Side-chain edits in a minibinder against adenosylmethionine decarboxylase

The target is adenosylmethionine decarboxylase from a Nitrososphaeria archaeon.

Target sequence: MDRWKIYLVMRPTSNRIDAGMRGLHLIVDMYGCGEDVLRDKNYIYNVLLELPDYLKLTRLSEPFVEEYDNPSPGVSGFVIIGESHISIHTFVEDGLATVDVYACKEFNVEDAILYLTMKFSPERFQKHILKRGD

Starting binder sequence: MAGMSRSARRRVRKYAENIMKHGLPERSIYYYSFRAYLERADLGDFTREMKERVLSLAEELGRYVESSAEEAARVARKLIALVEEAERRERR

The two are predicted to dock like this:
Amino acid sequence: MDRWKIYLVMRPTSNRIDAGMRGLHLIVDMYGCGEDVLRDKNYIYNVLLELPDYLKLTRLSEPFVEEYDNPSPGVSGFVIIGESHISIHTFVEDGLATVDVYACKEFNVEDAILYLTMKFSPERFQKHILKRGD
Amino acid sequence: MAGMSRSARRRVRKYAENIMKHGLPERSIYYYSFRAYLERADLGDFTREMKERVLSLAEELGRYVESSAEEAARVARKLIALVEEAERRERR
Repeated sequence: MDRWKIYLVMRPTSNRIDAGMRGLHLIVDMYGCGEDVLRDKNYIYNVLLELPDYLKLTRLSEPFVEEYDNPSPGVSGFVIIGESHISIHTFVEDGLATVDVYACKEFNVEDAILYLTMKFSPERFQKHILKRGD
Repeated sequence: MAGMSRSARRRVRKYAENIMKHGLPERSIYYYSFRAYLERADLGDFTREMKERVLSLAEELGRYVESSAEEAARVARKLIALVEEAERRERR
């Protein structure tokens, strides 16, 4: 097992944010990501497959992922979870990945951000956390 | 190769800068993301000698990243010094 994956497993799970009445919405924008992962449809598919399980959220569908090249190359995908979704859009020439994690129950926001930053290796990221239906 | 590729120099510098610039929890997140980057980086990004030096500093950095912003910054500056050394090797 890679040592960085050990770090993911060993982190405390105590950093939670209270959900609103209809859930918690995490928005993460990651800049300066590696182009190889941003253009890789299968990589994005596997992230969408793995992230719900990592956050203890129920995945209801297979991920749906599409490549595009107009106006510029990227990958878009989403997966349905419980009563919500996770989506990823990449913009290869910008080195950018944008991610939505919306779940109708609590999940560990810091775990999600750590997972995403480890998978995409951004030079920097921004986050926004919204309580939904509150 | 001058010890680090141009891409590796940019990335190591950026991780070090983010670790110096942010408090917790962001500093810790950037540190673990840096470790993940290093695990995936290959021979196209680092000579064996340089990767060992970067990993040694990453280990030292890990001792402080959650406990002391001042000490974490001190070690992060050593990482920047390695990047600068690699830049000097390329200009020769």

All structures and binding changes are computed predictions, unconfirmed by measurement.

1. The first mutant combines Tyr15→His, at a site grazing target Ser121 and Pro122, with Tyr32→Val, replacing a ring that rests on target Tyr7 and Leu114. Due to these edits, the predicted interaction is greatly reinforced, and both are kept. His15 remains peripheral, while Val32 meets target Leu8, Leu114 and Met118. A compact side chain may fit this hydrophobic patch better, though neither edit is tested alone.

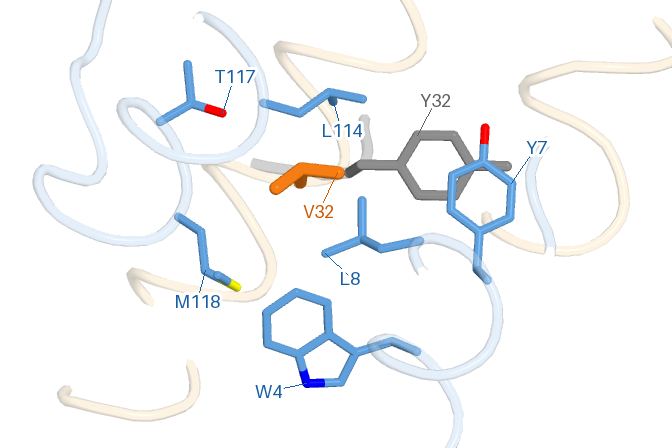
Tyr32→Val, old side chain gray and new orange, with target residues including Leu8, Leu114 and Met118 in blue. In every panel, a dashed line is a polar contact in that particular model; the description keeps to bonds found in a majority of the models.

2. Phe34→Leu alters a residue with no lasting target contact. Predicted binding stays about where it was, and the edit is dropped. Leu34 is equally detached, which probably explains the indifference.

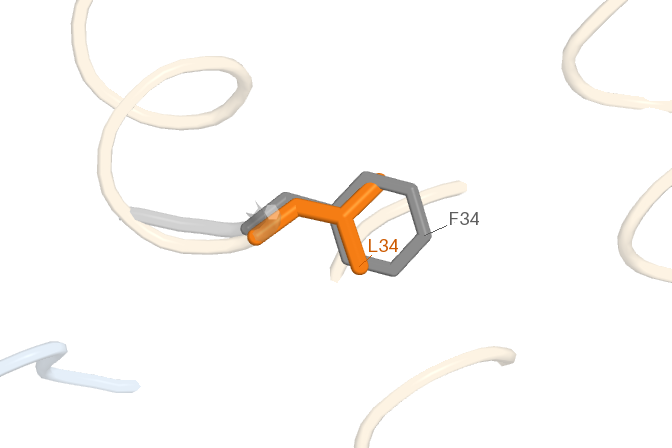
Phe34→Leu, with no target residue near enough to draw.

3. His22→Tyr changes a loop residue that also lacks steady contact. In this mutant, the modelled hold on the target is stronger, and Tyr22 joins the best design so far. Binder Arg40 gains a hydrogen bond to the target's Lys119 backbone, and binder Glu59 a salt bridge to target Arg3. Tyr22 itself makes no steady contact, so its effect may be indirect.

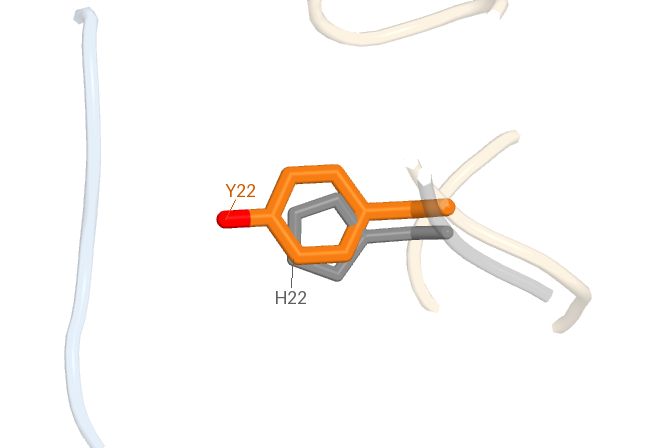
His22→Tyr, with no target residue within drawing range.

4. Glu39→Leu removes a carboxylate that pairs with target Lys5 but lies near the like-charged target Asp2. According to the prediction, the binder becomes worse at holding the target, so Glu39 stays. Leu39 leans on target Trp4, apparently a poor exchange for the salt bridge.

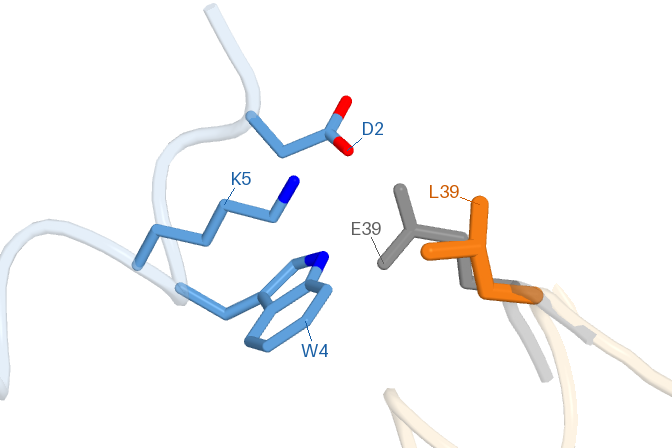
Glu39→Leu beside target Asp2, Trp4 and Lys5.

5. Val32→Leu and Ser33→Met alter the second helix, where valine touches target Leu8, Leu114, Thr117 and Met118, and serine meets target Ser121 and Pro122. Predicted binding deteriorates sharply, and both are discarded. Leu32 retains only target Leu114; Met33 reaches target Thr117, Met118, Pro122 and Phe125, but binder Arg40 loses its backbone hydrogen bonds. The added bulk may keep the helix from seating closely.

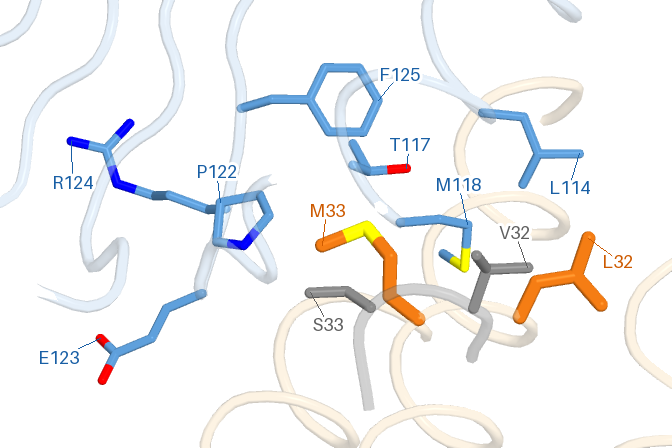
Val32→Leu and Ser33→Met near target Leu114, Thr117, Met118 and Phe125.

6. Arg63→Lys changes a third-helix residue that brushes target Tyr7. Carrying it, the binder is expected to perform much like the best design so far, which stands. Lys63 has no stable contact, suggesting that the original one matters little.

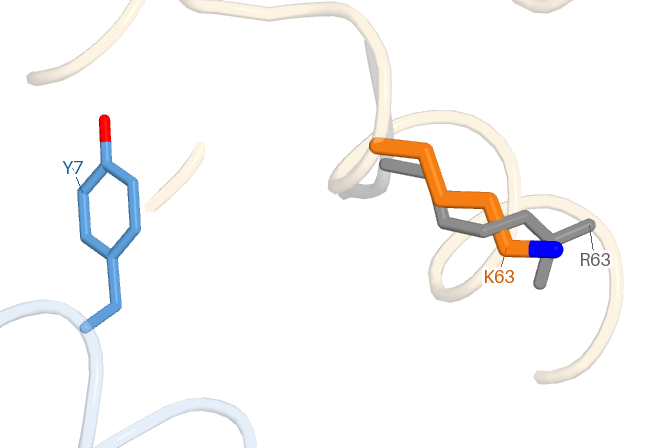
Arg63→Lys with target Tyr7.

7. His15→Val, Val32→Tyr and Arg35→Val replace residues touching, respectively, the target's Pro122 (lightly), hydrophobic patch and Trp4. Due to these edits, the computed interaction is severely undermined, and none is kept. Neither new valine engages the target, and Tyr32 returns to target Tyr7 and Leu114. This fits a preference for valine at 32, although the other edits may contribute.

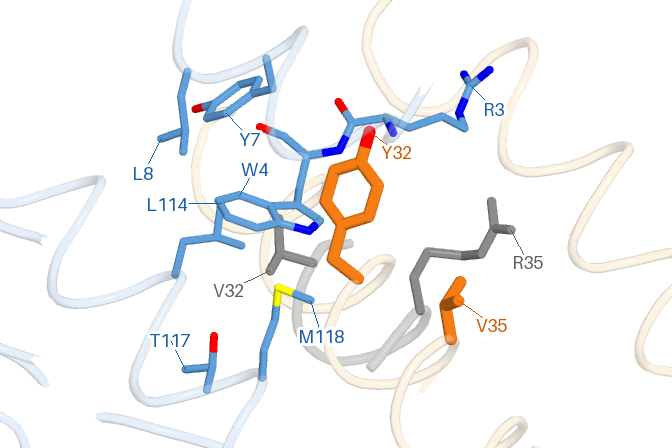
Val32→Tyr and Arg35→Val near target Trp4, Tyr7 and Leu114.

8. Val32→Leu now accompanies Ala36→Lys and Arg40→Lys. Val32 occupies the hydrophobic patch, Ala36 touches target Met118 and Ser121, and Arg40 hydrogen-bonds to target Tyr43 and the backbone of Met118 and Lys119. With this combination, predicted binding gets much worse, and it is rejected. No reliable bound arrangement emerges; crowding at 32 and a charge beside the patch are possible causes.

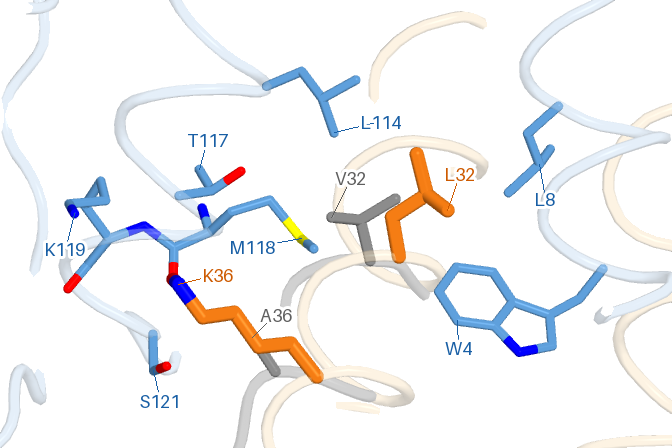
Val32→Leu and Ala36→Lys near target Leu8, Leu114 and Met118.

9. This mutant carries Ile29→Tyr, Arg35→Met and Arg40→Tyr. Ile29 nestles among target Ile113, Leu114, Thr117 and Phe125, Arg35 lies against target Trp4, and Arg40 supplies the hydrogen bonds just described. The mutant's predicted hold is weaker, so it is set aside. Tyr29 trades target Thr117 for Glu110, Met35 loses contact, and Tyr40 bonds only to target Ser121. Any of these changes could be responsible.

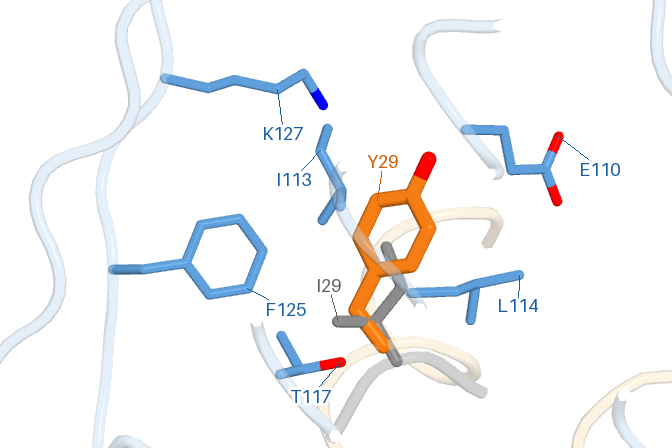
Ile29→Tyr among target Glu110, Ile113, Leu114 and Phe125.

10. Arg10→Val, Glu26→Asp and Tyr30→His come together. Arg10 pairs with target Glu123, Glu26 skims target Phe125, and Tyr30 rests on target Arg124 and Phe125, hydrogen-bonding to the latter's backbone. The prediction makes this binder worse at holding the target, and the edits are dropped. Val10 cannot form a salt bridge, Asp26 stays marginal, and His30 keeps only the packing against target Phe125, so lost polar contacts are a plausible cause.

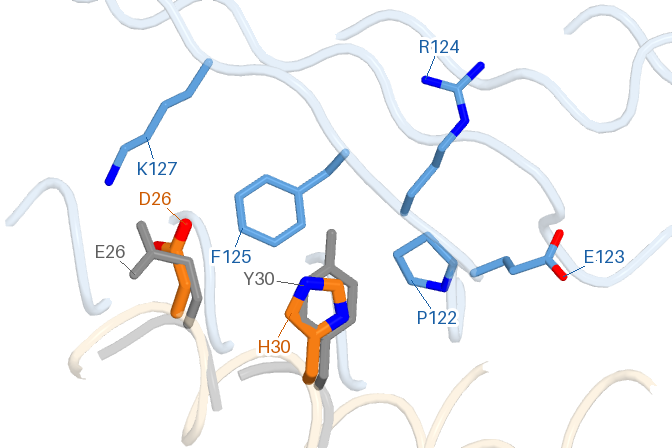
Tyr30→His and Glu26→Asp near target Arg124, Phe125 and Lys127.

11. Tyr31→Phe and Glu59→Asp alter a ring lying on target Tyr7 and an acid paired with target Arg3. Computed binding remains comparable, and neither is adopted. Both contacts disappear, suggesting that they are dispensable here.

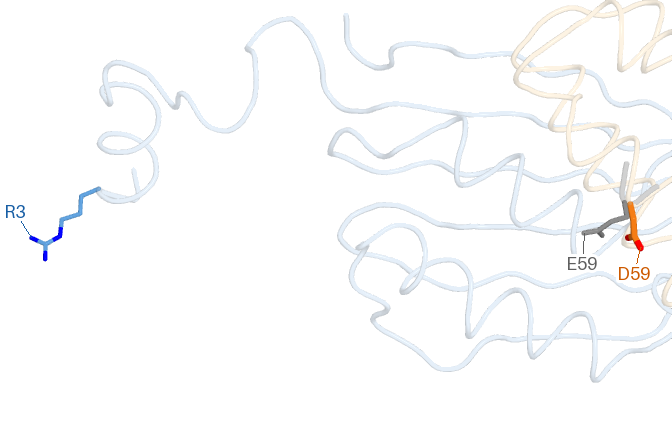
Glu59→Asp with target Arg3.

12. Asn18→Ser, Ile29→Glu and Arg40→His affect, respectively, a hydrogen bond to the target's Glu123 backbone, packing around target Ile113, and the hydrogen bonds around target Met118. Carrying them, the binder is predicted to be far weaker than the best design so far, which stands. It cannot be placed with confidence, perhaps partly because burying glutamate against hydrophobic residues is costly.

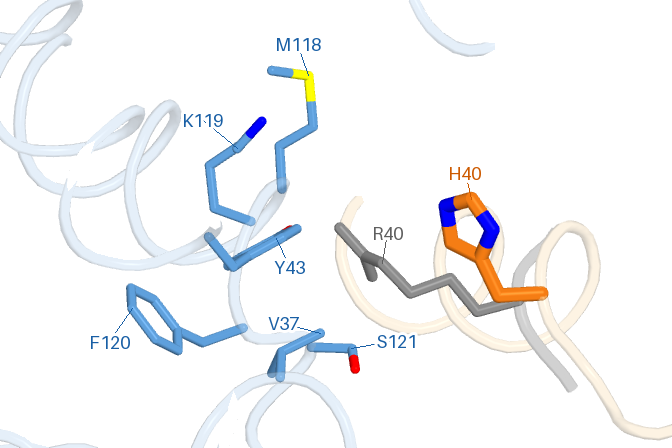
Arg40→His, overlaid on the earlier pose, near target Tyr43, Met118 and Lys119.

13. Tyr37→Leu replaces a second-helix residue that only grazes target Ser121. Due to this edit, the modelled interaction is undermined, and Tyr37 stays. Leu37 grazes the same residue, so direct contacts do not explain the result. Binder Ile29 loses target Leu114 and binder Arg40 its bond to target Lys119, hinting that the tyrosine helps position the helix.

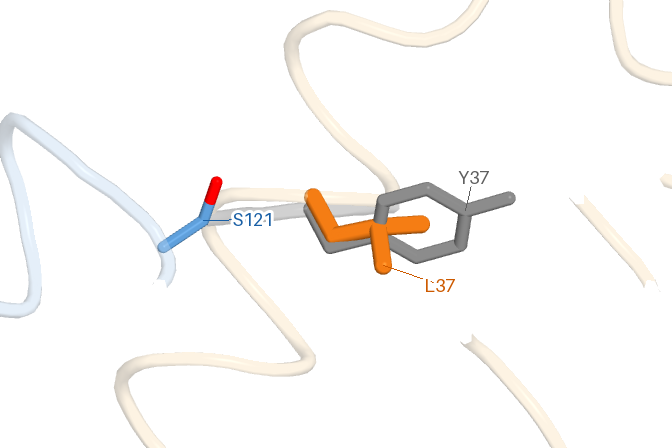
Tyr37→Leu beside target Ser121.

14. Tyr30→Leu, Ser33→His and Glu39→Trp replace residues that bond, respectively, to the target's Phe125 backbone, Pro122 backbone and Lys5 side chain. Here predicted binding gets far worse, and none is retained. The model gives no trustworthy placement, but lost polar partners and bulk at 33 would agree with earlier mutants.

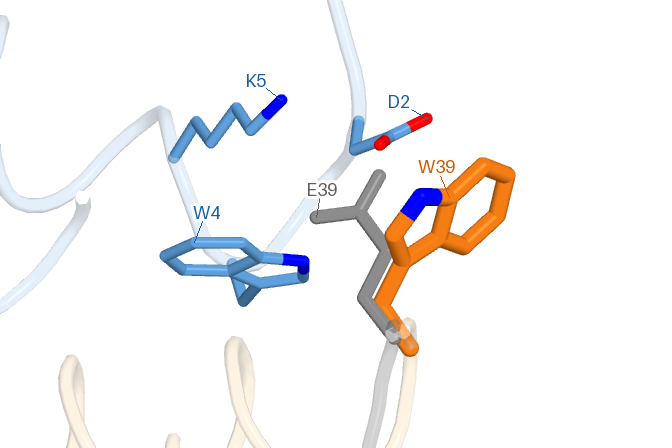
Glu39→Trp, overlaid on the earlier pose, near target Asp2, Trp4 and Lys5.

15. Lys14→Arg, Ala36→Met and Arg40→Lys are combined. Lys14 lies against target Glu123, Ala36 against target Met118 and Ser121, and Arg40 bonds to target Tyr43, Met118 and Lys119. In this mutant, the predicted hold is stronger, and all three edits are kept. The binder shifts: Arg14 forms a salt bridge with target Glu123, Met36 reaches target Trp4, Tyr54, Leu114 and Met118, and Lys40 rests on target Met118. Binder Arg11 takes over hydrogen bonds to target Tyr43 and Met118, while binder Arg10 switches to target Asp36. Fuller hydrophobic coverage may help, but no edit can be credited alone.

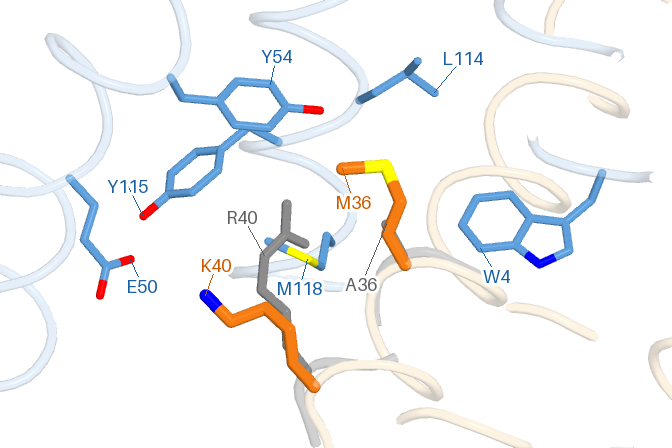
Ala36→Met and Arg40→Lys near target Trp4, Tyr54, Leu114 and Met118, with the old binder overlaid on the new pose.

16. Arg35→Ala and Tyr37→Arg change residues that lean on target Trp4 and brush target Met118, respectively. According to the prediction, they make the binder much worse at holding the target, and both are discarded. No dependable complex is obtained. Losing the tryptophan contact, or the tyrosine's possible support, could account for this.

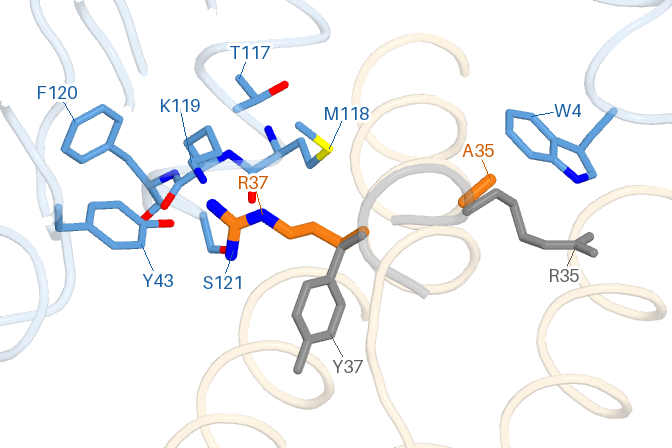
Tyr37→Arg and Arg35→Ala, overlaid on the earlier pose, near target Trp4 and Met118.

17. Ser28→Met enlarges a second-helix residue sitting against target Tyr7. Predicted binding deteriorates greatly, and Ser28 stays. Met28 still touches that tyrosine, but the binder moves: its Arg10 returns from target Asp36 to Glu123, and its Arg11 loses target Tyr43 and Met118. The longer side chain probably lacks room in the previous arrangement.

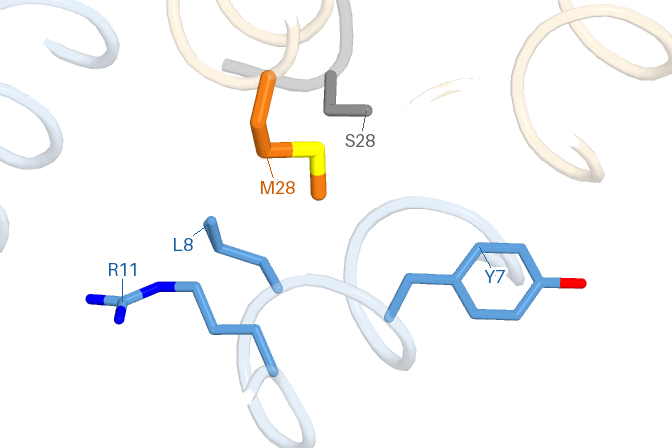
Ser28→Met near the target's Tyr7, Leu8 and Arg11.

The best design overall is mutant 15, predicted to bind far better than the start, with a confidently modelled interface. It carries Lys14→Arg, Tyr15→His, His22→Tyr, Tyr32→Val, Ala36→Met and Arg40→Lys.

Final binder sequence: MAGMSRSARRRVRRHAENIMKYGLPERSIYYVSFRMYLEKADLGDFTREMKERVLSLAEELGRYVESSAEEAARVARKLIALVEEAERRERR

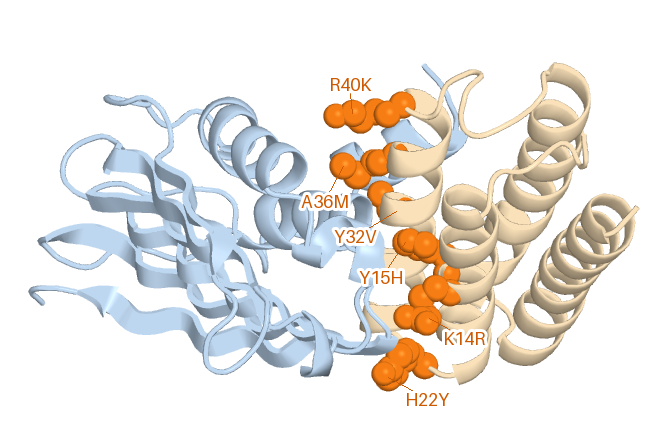
The final complex, target pale blue and binder pale orange, with side chains that differ from the start as orange spheres.

The predictions favor a binder whose second helix covers the target's hydrophobic surface at Trp4, Leu8, Ile113, Leu114 and Met118. On the binder, this means aliphatic Ile29, compact Val32 and long, nonpolar Met36, with small residues at 28 and 33. Alongside them, aromatic Tyr30 meets target Phe125, and the long side chain of Arg35 meets target Trp4.

Around this core, they favor complementary polar groups: binder Arg10 with target Asp36, binder Arg14 with target Glu123, and binder Glu39 with target Lys5. The binder's Arg11, Asn18 and, in the final model, Tyr22 hydrogen-bond to the target backbone. Binder positions 31, 34, 59 and 63 tolerate the conservative edits tried.

Single edits argue against methionine at 28 and leucine at 37 or 39. Combined edits suggest, less certainly, avoiding bulk at 32 and 33, charge at 29 and 36, and replacement of Tyr30 or Arg35.